The surface covered by this binder is a largely hydrophobic patch of helices, edged by strands and loops, on an AMP-binding protein from Streptomyces. The binder is an 84-residue minibinder. Every structure and outcome here is a computer prediction, and none comes from an experiment.

Target sequence: MEMMKVSMDCVHQIFEGQAARTPRATAVVFEGQGTAYGELNARANRLARHLVAHGVRRGETVGVLLERDTELVVAVLAVLKAGAGYTLLDPGLPVERVRAVASLAGVSRVVTLARFAGHWDGTRVRSVAVDAE

Starting binder: QHYKNHFFLLQKDDYAYFILFAEDGDDPAIYLALIDKNGKVEKIYDLNKEEDRKEVREILKKLGVEVANDDPISFVLALIQAYQ

Co-folded model of the target and the binder:
Amino acid sequence: MEMMKVSMDCVHQIFEGQAARTPRATAVVFEGQGTAYGELNARANRLARHLVAHGVRRGETVGVLLERDTELVVAVLAVLKAGAGYTLLDPGLPVERVRAVASLAGVSRVVTLARFAGHWDGTRVRSVAVDAE
Amino acid sequence: QHYKNHFFLLQKDDYAYFILFAEDGDDPAIYLALIDKNGKVEKIYDLNKEEDRKEVREILKKLGVEVANDDPISFVLALIQAYQ
Repeated sequence: MEMMKVSMDCVHQIFEGQAARTPRATAVVFEGQGTAYGELNARANRLARHLVAHGVRRGETVGVLLERDTELVVAVLAVLKAGAGYTLLDPGLPVERVRAVASLAGVSRVVTLARFAGHWDGTRVRSVAVDAE
Repeated sequence: QHYKNHFFLLQKDDYAYFILFAEDGDDPAIYLALIDKNGKVEKIYDLNKEEDRKEVREILKKLGVEVANDDPISFVLALIQAYQ
């Protein structure tokens, strides 16, 4: 589609614009709990800074191995804000399958939960746990 | 116009779901494409159009996800939540 081309930065830039216009509007709902654009943006900014501090580079593909809550959205936005691309990894799949998908996607870093960090034992993949136990 | 999407990909049931962005001046246009199992585009929704947003909201509801408001970007955020 030569007429439809969008840079990697476009998703989070559109989101930031919306967050500036309507910071108190609910951006996502999970299990009846709403999170406003402003709060979501602040959380994503903080995680983005953390990812950069841990060596996430512009243009790399970062895996996201999280469950379907608001933190999943925060993580995707954070990866984009860090200048990286993301790929979603399903924690419901067997570990070997998750590793295979990550390998095919060229993933060297994963944003995840502490309980999933063992998925990467013995691999070159480095994980960042958002719940820090 | 000449911008190509960096795809957010979700596959669930019989469809793969792609978000497409097109830059046309000040604000990018946001599209949702449904791709069947054969790789054929079944439908493209323009999330800047109210009637398309109504249809996509129903699709997301069937996937178990509520779209929080009527902003086009909120639909993208909801699609991220629909993964799994």

Each mutant is built on and compared with the template, the best design so far. Residues belong to the binder unless marked as the target's.

Problem: What does V41E+S74T+Q81L do to the starting binder?

Solution: It is predicted to improve binding and becomes the template. In the second helix, Q81 hydrogen-bonds to the target's V29 backbone. L81 trades that bond for contact with target V28 and D69, staying against target V73, which plausibly suits a nonpolar side chain. T74 loses serine's bond to the target's A27 backbone, and E41 lies outside the interface. No single replacement can be credited.

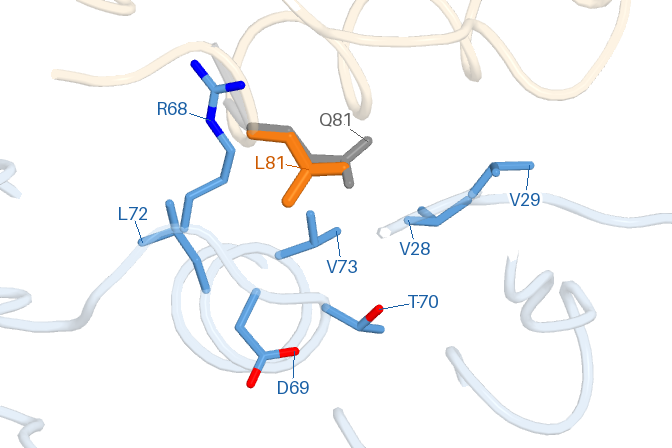
Q81L near target V28, V29 and V73, with the old side chain gray, the new one orange and target residues blue. Each close-up shows one of several predicted models, with close polar atoms joined by dashes; the text follows the consensus of the predictions, so the two can differ.

Problem: How does F7P+L20V+F21L+A68K compare?

Solution: The mutant is predicted to be neutral, so the template stays. On the strands, P7 loses phenylalanine's contact with target M8, and L21 no longer reaches target C10, V11 or I14. Loop residue K68 retains only target T26, while V20 remains peripheral. The lost contacts appear dispensable.

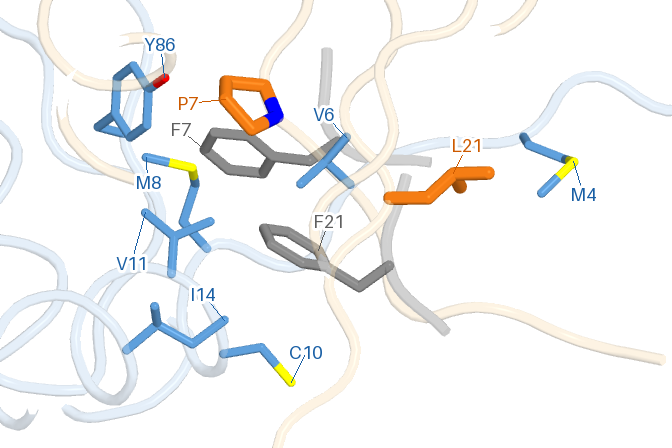
F21L and F7P near target M8, C10, V11, I14 and Y86.

Problem: What follows from L81I+Y83K in the second helix?

Solution: Predicted affinity decreases. I81 keeps leucine's nonpolar partners and adds target F30, but loses the backbone hydrogen bond to target R68. K83 gives up tyrosine's contact and hydrogen bond with target L88. Either loss could be responsible.

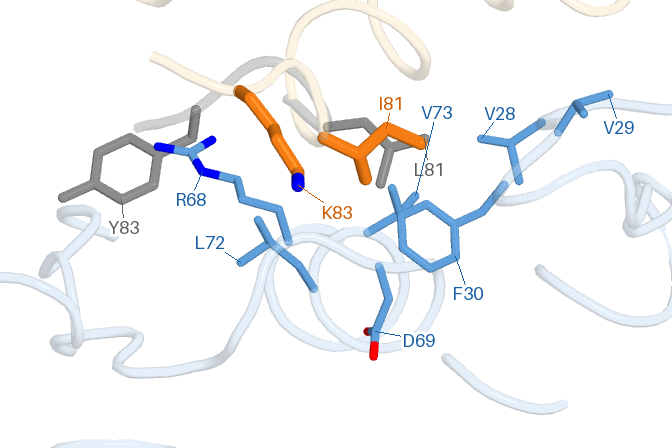
L81I and Y83K near target V28, F30, R68 and V73.

Problem: How does L20Q+I73M fare?

Solution: It is predicted to be neutral. In the second helix, M73 lies against target I14, F15 and Y37, as isoleucine does, and also reaches target Q18. Either hydrophobic side chain seems to fit. Q20 loses only a faint contact with target V6.

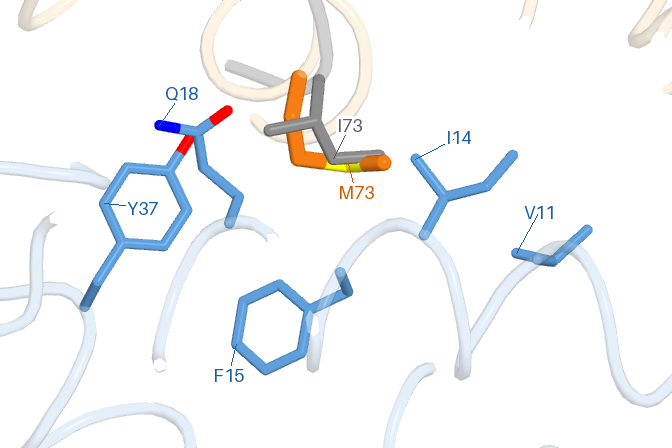
I73M near target I14, F15, Q18 and Y37.

Problem: What about F7L+I73M?

Solution: Predicted affinity is essentially unchanged. L7 preserves phenylalanine's contacts with target M8 and Y86, suggesting that the ring is unnecessary, and M73 again reaches target Q18. I80 loses contact with target L72 and V73, with no evident net cost.

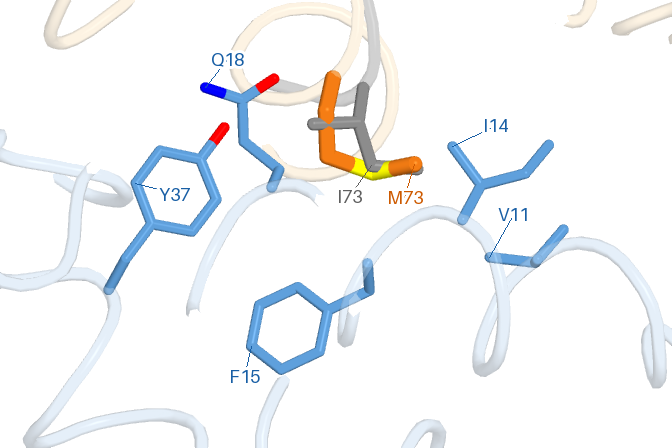
I73M beside target V11, I14, F15, Q18 and Y37.

Problem: What is the effect of F8E+L63E?

Solution: The pair is predicted to be neutral. Strand residue F8 only grazes target Y86, so glutamate has little to lose. Position 63, in the first helix, bonds to target R68 through its backbone, which glutamate does just as leucine does.

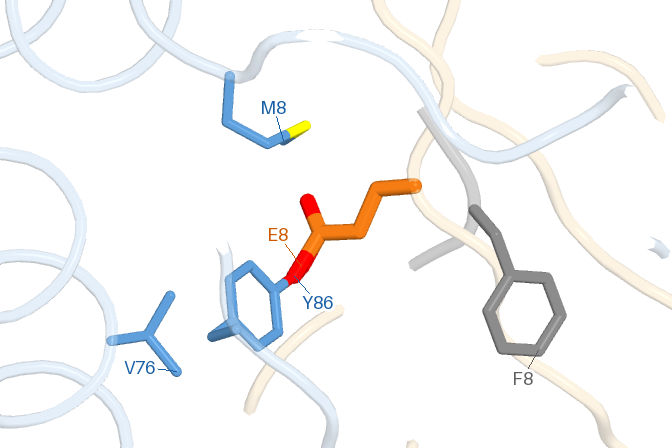
F8E near target M8, V76 and Y86.

Problem: How does E66Q+V76F+L81E+A82V perform?

Solution: It is predicted to impair binding severely. E81 loses target V28 and D69 and the backbone bond to target R68, and puts a charge beside target F30 and V73, a likely penalty. F76 gains contact with target V11 and Y86, though its bulk could also be costly. Q66 and V82 keep their predecessors' contacts.

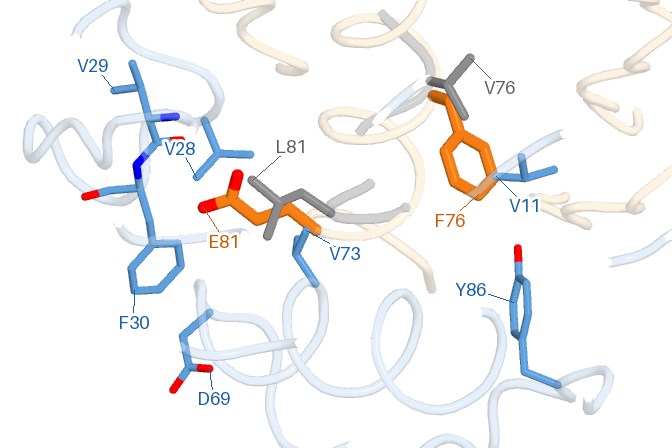
L81E and V76F near target V11, V28, F30, V73 and Y86.

Problem: What happens with Y3H+F8L+D71E+A82G?

Solution: This mutant is predicted to be deleterious. Loop residue D71 hydrogen-bonds to target Y37. The longer E71 does not, although T74 picks up a bond to that tyrosine. H3 loses target M4, L8 makes no lasting contact, and G82 gains a backbone bond to target R68. The whole binder shifts, which obscures the cause.

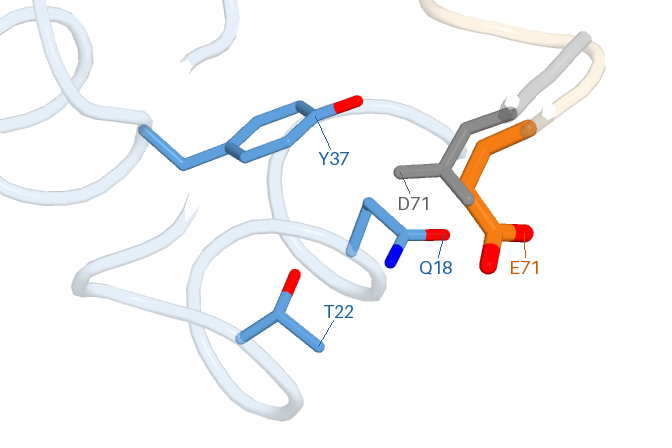
D71E near target Q18, T22 and Y37.

Problem: What does Y3W+L10K+L77D+Y83R do?

Solution: Predicted affinity decreases sharply, and the binder can no longer be placed reliably. In the template, helix residue L77 nestles among the target's F15, A27, V28, V73 and its own L77. Burying aspartate there would strip a charge of its water, making this the likeliest cause, though the other replacements may contribute.

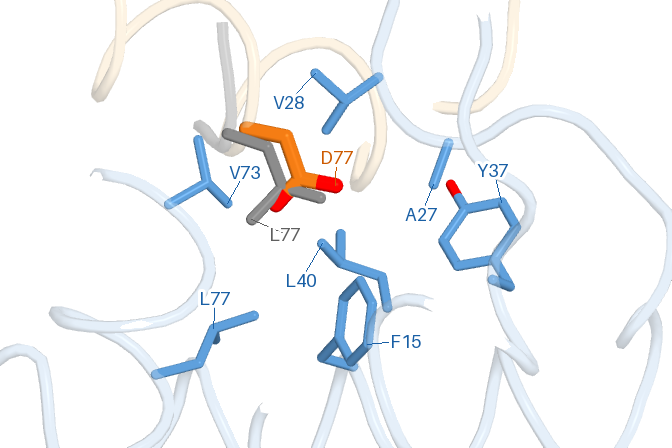
L77D near target F15, A27, V28, V73 and L77.

Problem: What results from Y3R+L20D?

Solution: The predicted effect is neutral. R3 drops tyrosine's contact with target M4, and D20 drops a marginal one with target V6. Charge seems acceptable at these edge positions, where it can presumably stay in water.

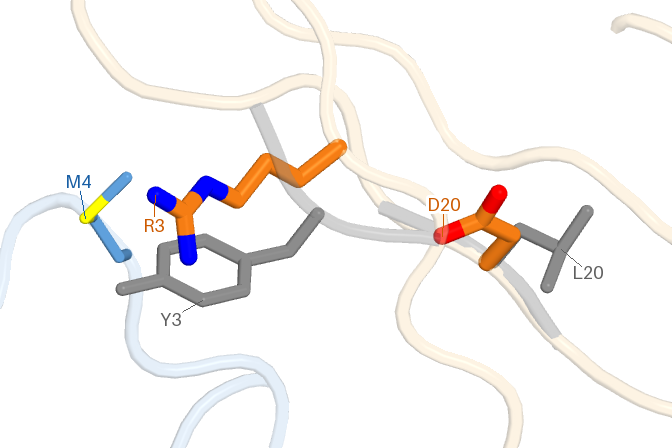
Y3R and L20D near target M4, with the old binder laid onto the new pose.

Problem: How does F8E+E23Y+D24L compare?

Solution: Predicted binding stays about level. In the loop after the second strand, L24 reaches target C10 and Q13, where aspartate has no stable contact. Y23 touches the target only lightly, and E8 makes no lasting contact. The binder shifts and F21 leaves target V11 and I14, so gains and losses may cancel.

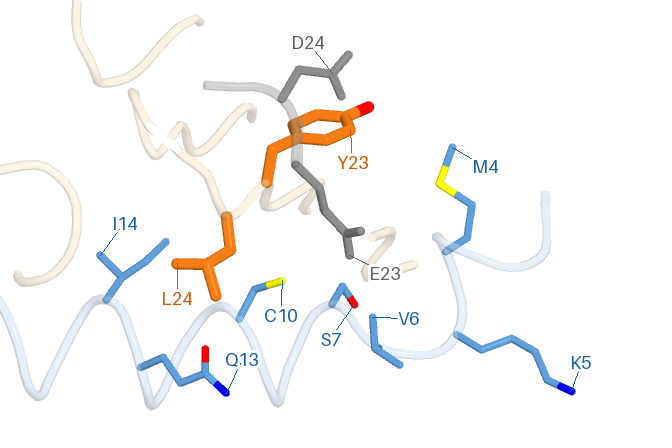
E23Y and D24L near target M4, C10, Q13 and I14.

Problem: What is the outcome of N5M+L77K+L81G?

Solution: It is predicted to be strongly deleterious, leaving no trustworthy binding position. M5 cannot reproduce asparagine's side-chain bond to the target's V6 backbone, G81 removes a hydrophobic side chain, and K77 brings charge to the nonpolar pocket. Neither charge tried at 77 fares well, although neither is tested alone.

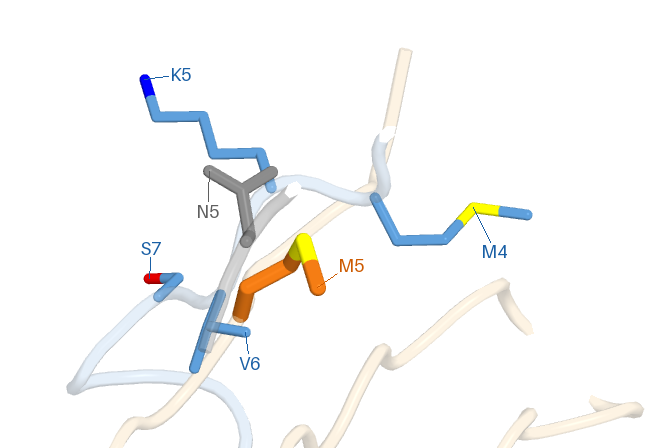
N5M near target K5 and V6, with the mutant laid onto the template's pose.

Problem: What does N5P+L20V+A68E change?

Solution: It is predicted to be neutral. P5 loses asparagine's contacts with target K5 and V6, so these seem unlikely to explain the previous result. E68 exchanges contact with target A27, V28 and V29 for a hydrogen bond to target T26. V20 brushes target V11 as the binder shifts.

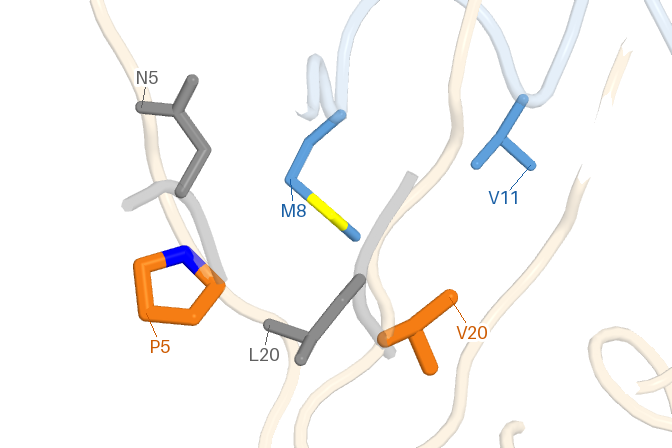
N5P and L20V near target M8 and V11, with the old binder laid onto the new pose.

Problem: How does L81Q+Y83R fare?

Solution: The pair is predicted to impair binding. Q81 regains its bond to the target's V29 backbone but leaves target V28 and D69. R83 rests against target L72 and L88 without tyrosine's hydrogen bond. Lost nonpolar contact at 81 or positive charge at 83 could account for it.

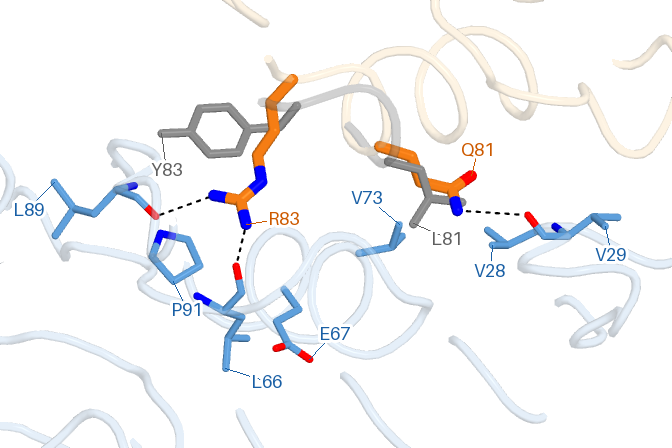
L81Q and Y83R near target V28, V29, L66 and V73.

Problem: And T74S+L81Q+Y83R?

Solution: Predicted affinity decreases greatly. This differs from the previous mutant only by T74S, so threonine appears preferable, at least in this setting. The contacts do not explain why, since S74 gains a hydrogen bond to the target's A27 backbone and R83 gains one to its L66 backbone.

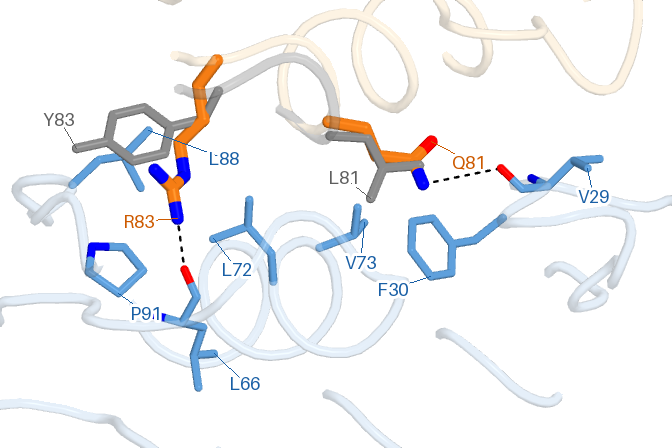
L81Q and Y83R near target V29, L66, L72 and L88.

Problem: What comes of H2N+F21A+D24L+Y83Q?

Solution: The mutant is predicted to be beneficial and becomes the template. A21 gives up phenylalanine's contacts, while L24 covers target C10, Q13 and I14. H6 gains a hydrogen bond to target Y86, and L20 meets target V11. Q83 stays against target L88, and N2 has no stable contact. Removing the ring at 21 may let its neighbors settle closer, but D24L appeared in a neutral mutant earlier and no replacement is isolated.

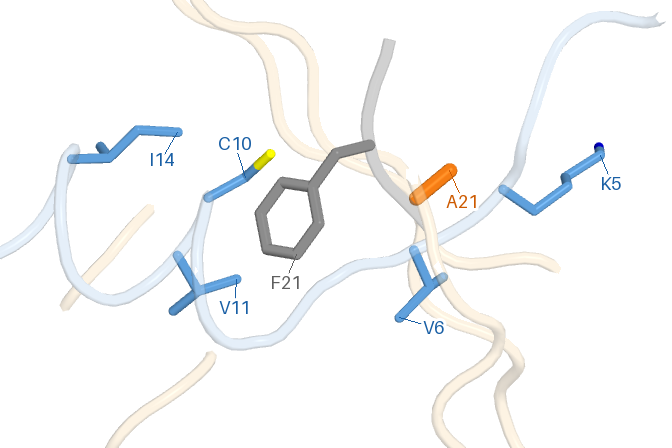
F21A near target V6, C10, V11 and I14.

Problem: What does F7L+L63E do on this template?

Solution: Predicted affinity increases, and both replacements are carried forward. Position 7 has no lasting contact before or after, and position 63 only skims target R68. F8 and V76 newly meet target M8, while I73 leaves target Q18. The benefit may be indirect, as both replacements appeared in neutral mutants of the earlier template.

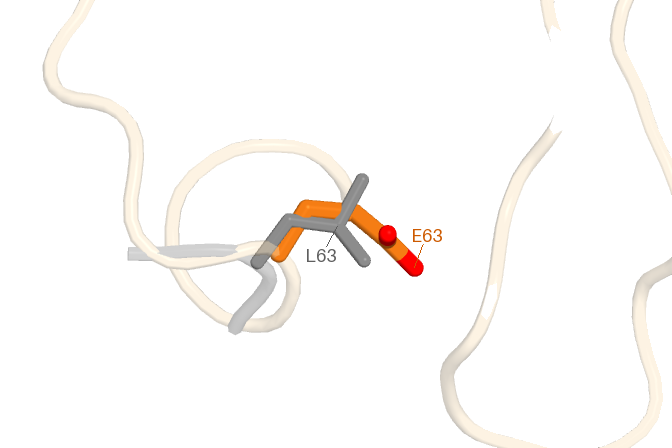
L63E, with no target residue close enough to be drawn.

Problem: How does H6S+A68L+L81F+A82P perform?

Solution: It is predicted to be highly deleterious. S6 loses histidine's contacts with target M8 and Y86, and L68 retains only target V28. F81 trades target V28 for target F30, and positions 81 and 82 both lose their backbone bonds to target R68. Proline may distort the helix end, and the binder shifts.

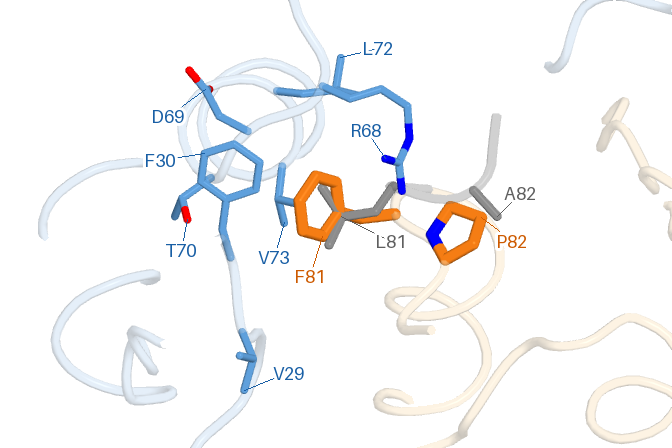
L81F and A82P near target F30, R68, D69 and V73.

Problem: What is the effect of K4E+L20M+P28K+L81F?

Solution: Binding is predicted to suffer badly. E4 loses the backbone bonds that K4 makes to target K5 and S7. M20 loses target S7 and V11, while K28 still meets target I14. F81 keeps leucine's partners and adds target F30 and T70, but the binder shifts and Y3 loses its hold on the target's N-terminal stretch. The ring may be too bulky, though the losses near position 4 could equally matter.

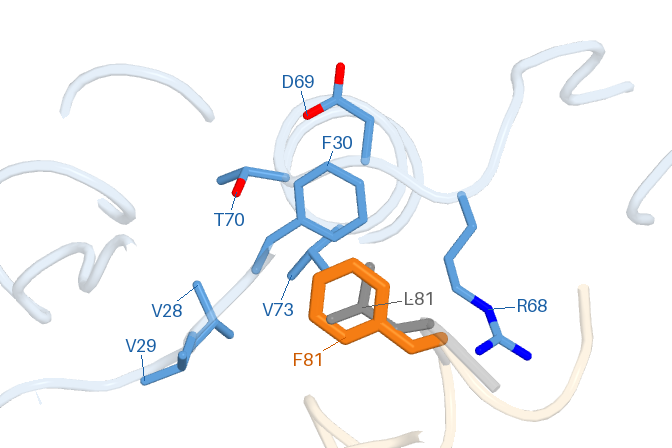
L81F near target V28, F30, R68, T70 and V73.

The best design is V41E+S74T+Q81L+H2N+F21A+D24L+Y83Q+F7L+L63E relative to the start. It is predicted to bind far better than the starting binder, and its interface is modelled with confidence.

Final binder: QNYKNHLFLLQKDDYAYFILAAELGDDPAIYLALIDKNGKEEKIYDLNKEEDRKEVREILKKEGVEVANDDPITFVLALILAQQ

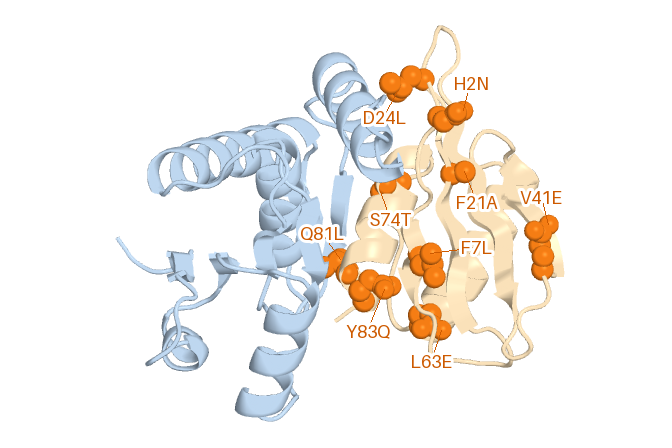
The final complex, with the target pale blue, the binder pale orange and side chains that differ from the start as orange spheres.

The predictions favor a hydrophobic second helix at the center of the interface. Position 73 takes isoleucine or methionine against target I14, F15 and Y37. L77 fills the pocket by target F15, A27 and V73, and I80, never replaced, covers target L72 and V76. Position 81 does best as leucine beside target V28 and V73, and threonine is preferred to serine at 74.

Around this core, the favored design has D71 bonding to target Y37, H6 bonding to target Y86, and the K4 backbone pairing with target K5 and S7. It combines a small residue at 21 with leucine at 24, over target C10 and I14, and has uncharged glutamine at 83.

The predictions argue against charge at 77 or 81, a ring or glycine at 81, proline at 82, and lysine or arginine at 83. These warnings are inferences, because each comes from mutants with several replacements.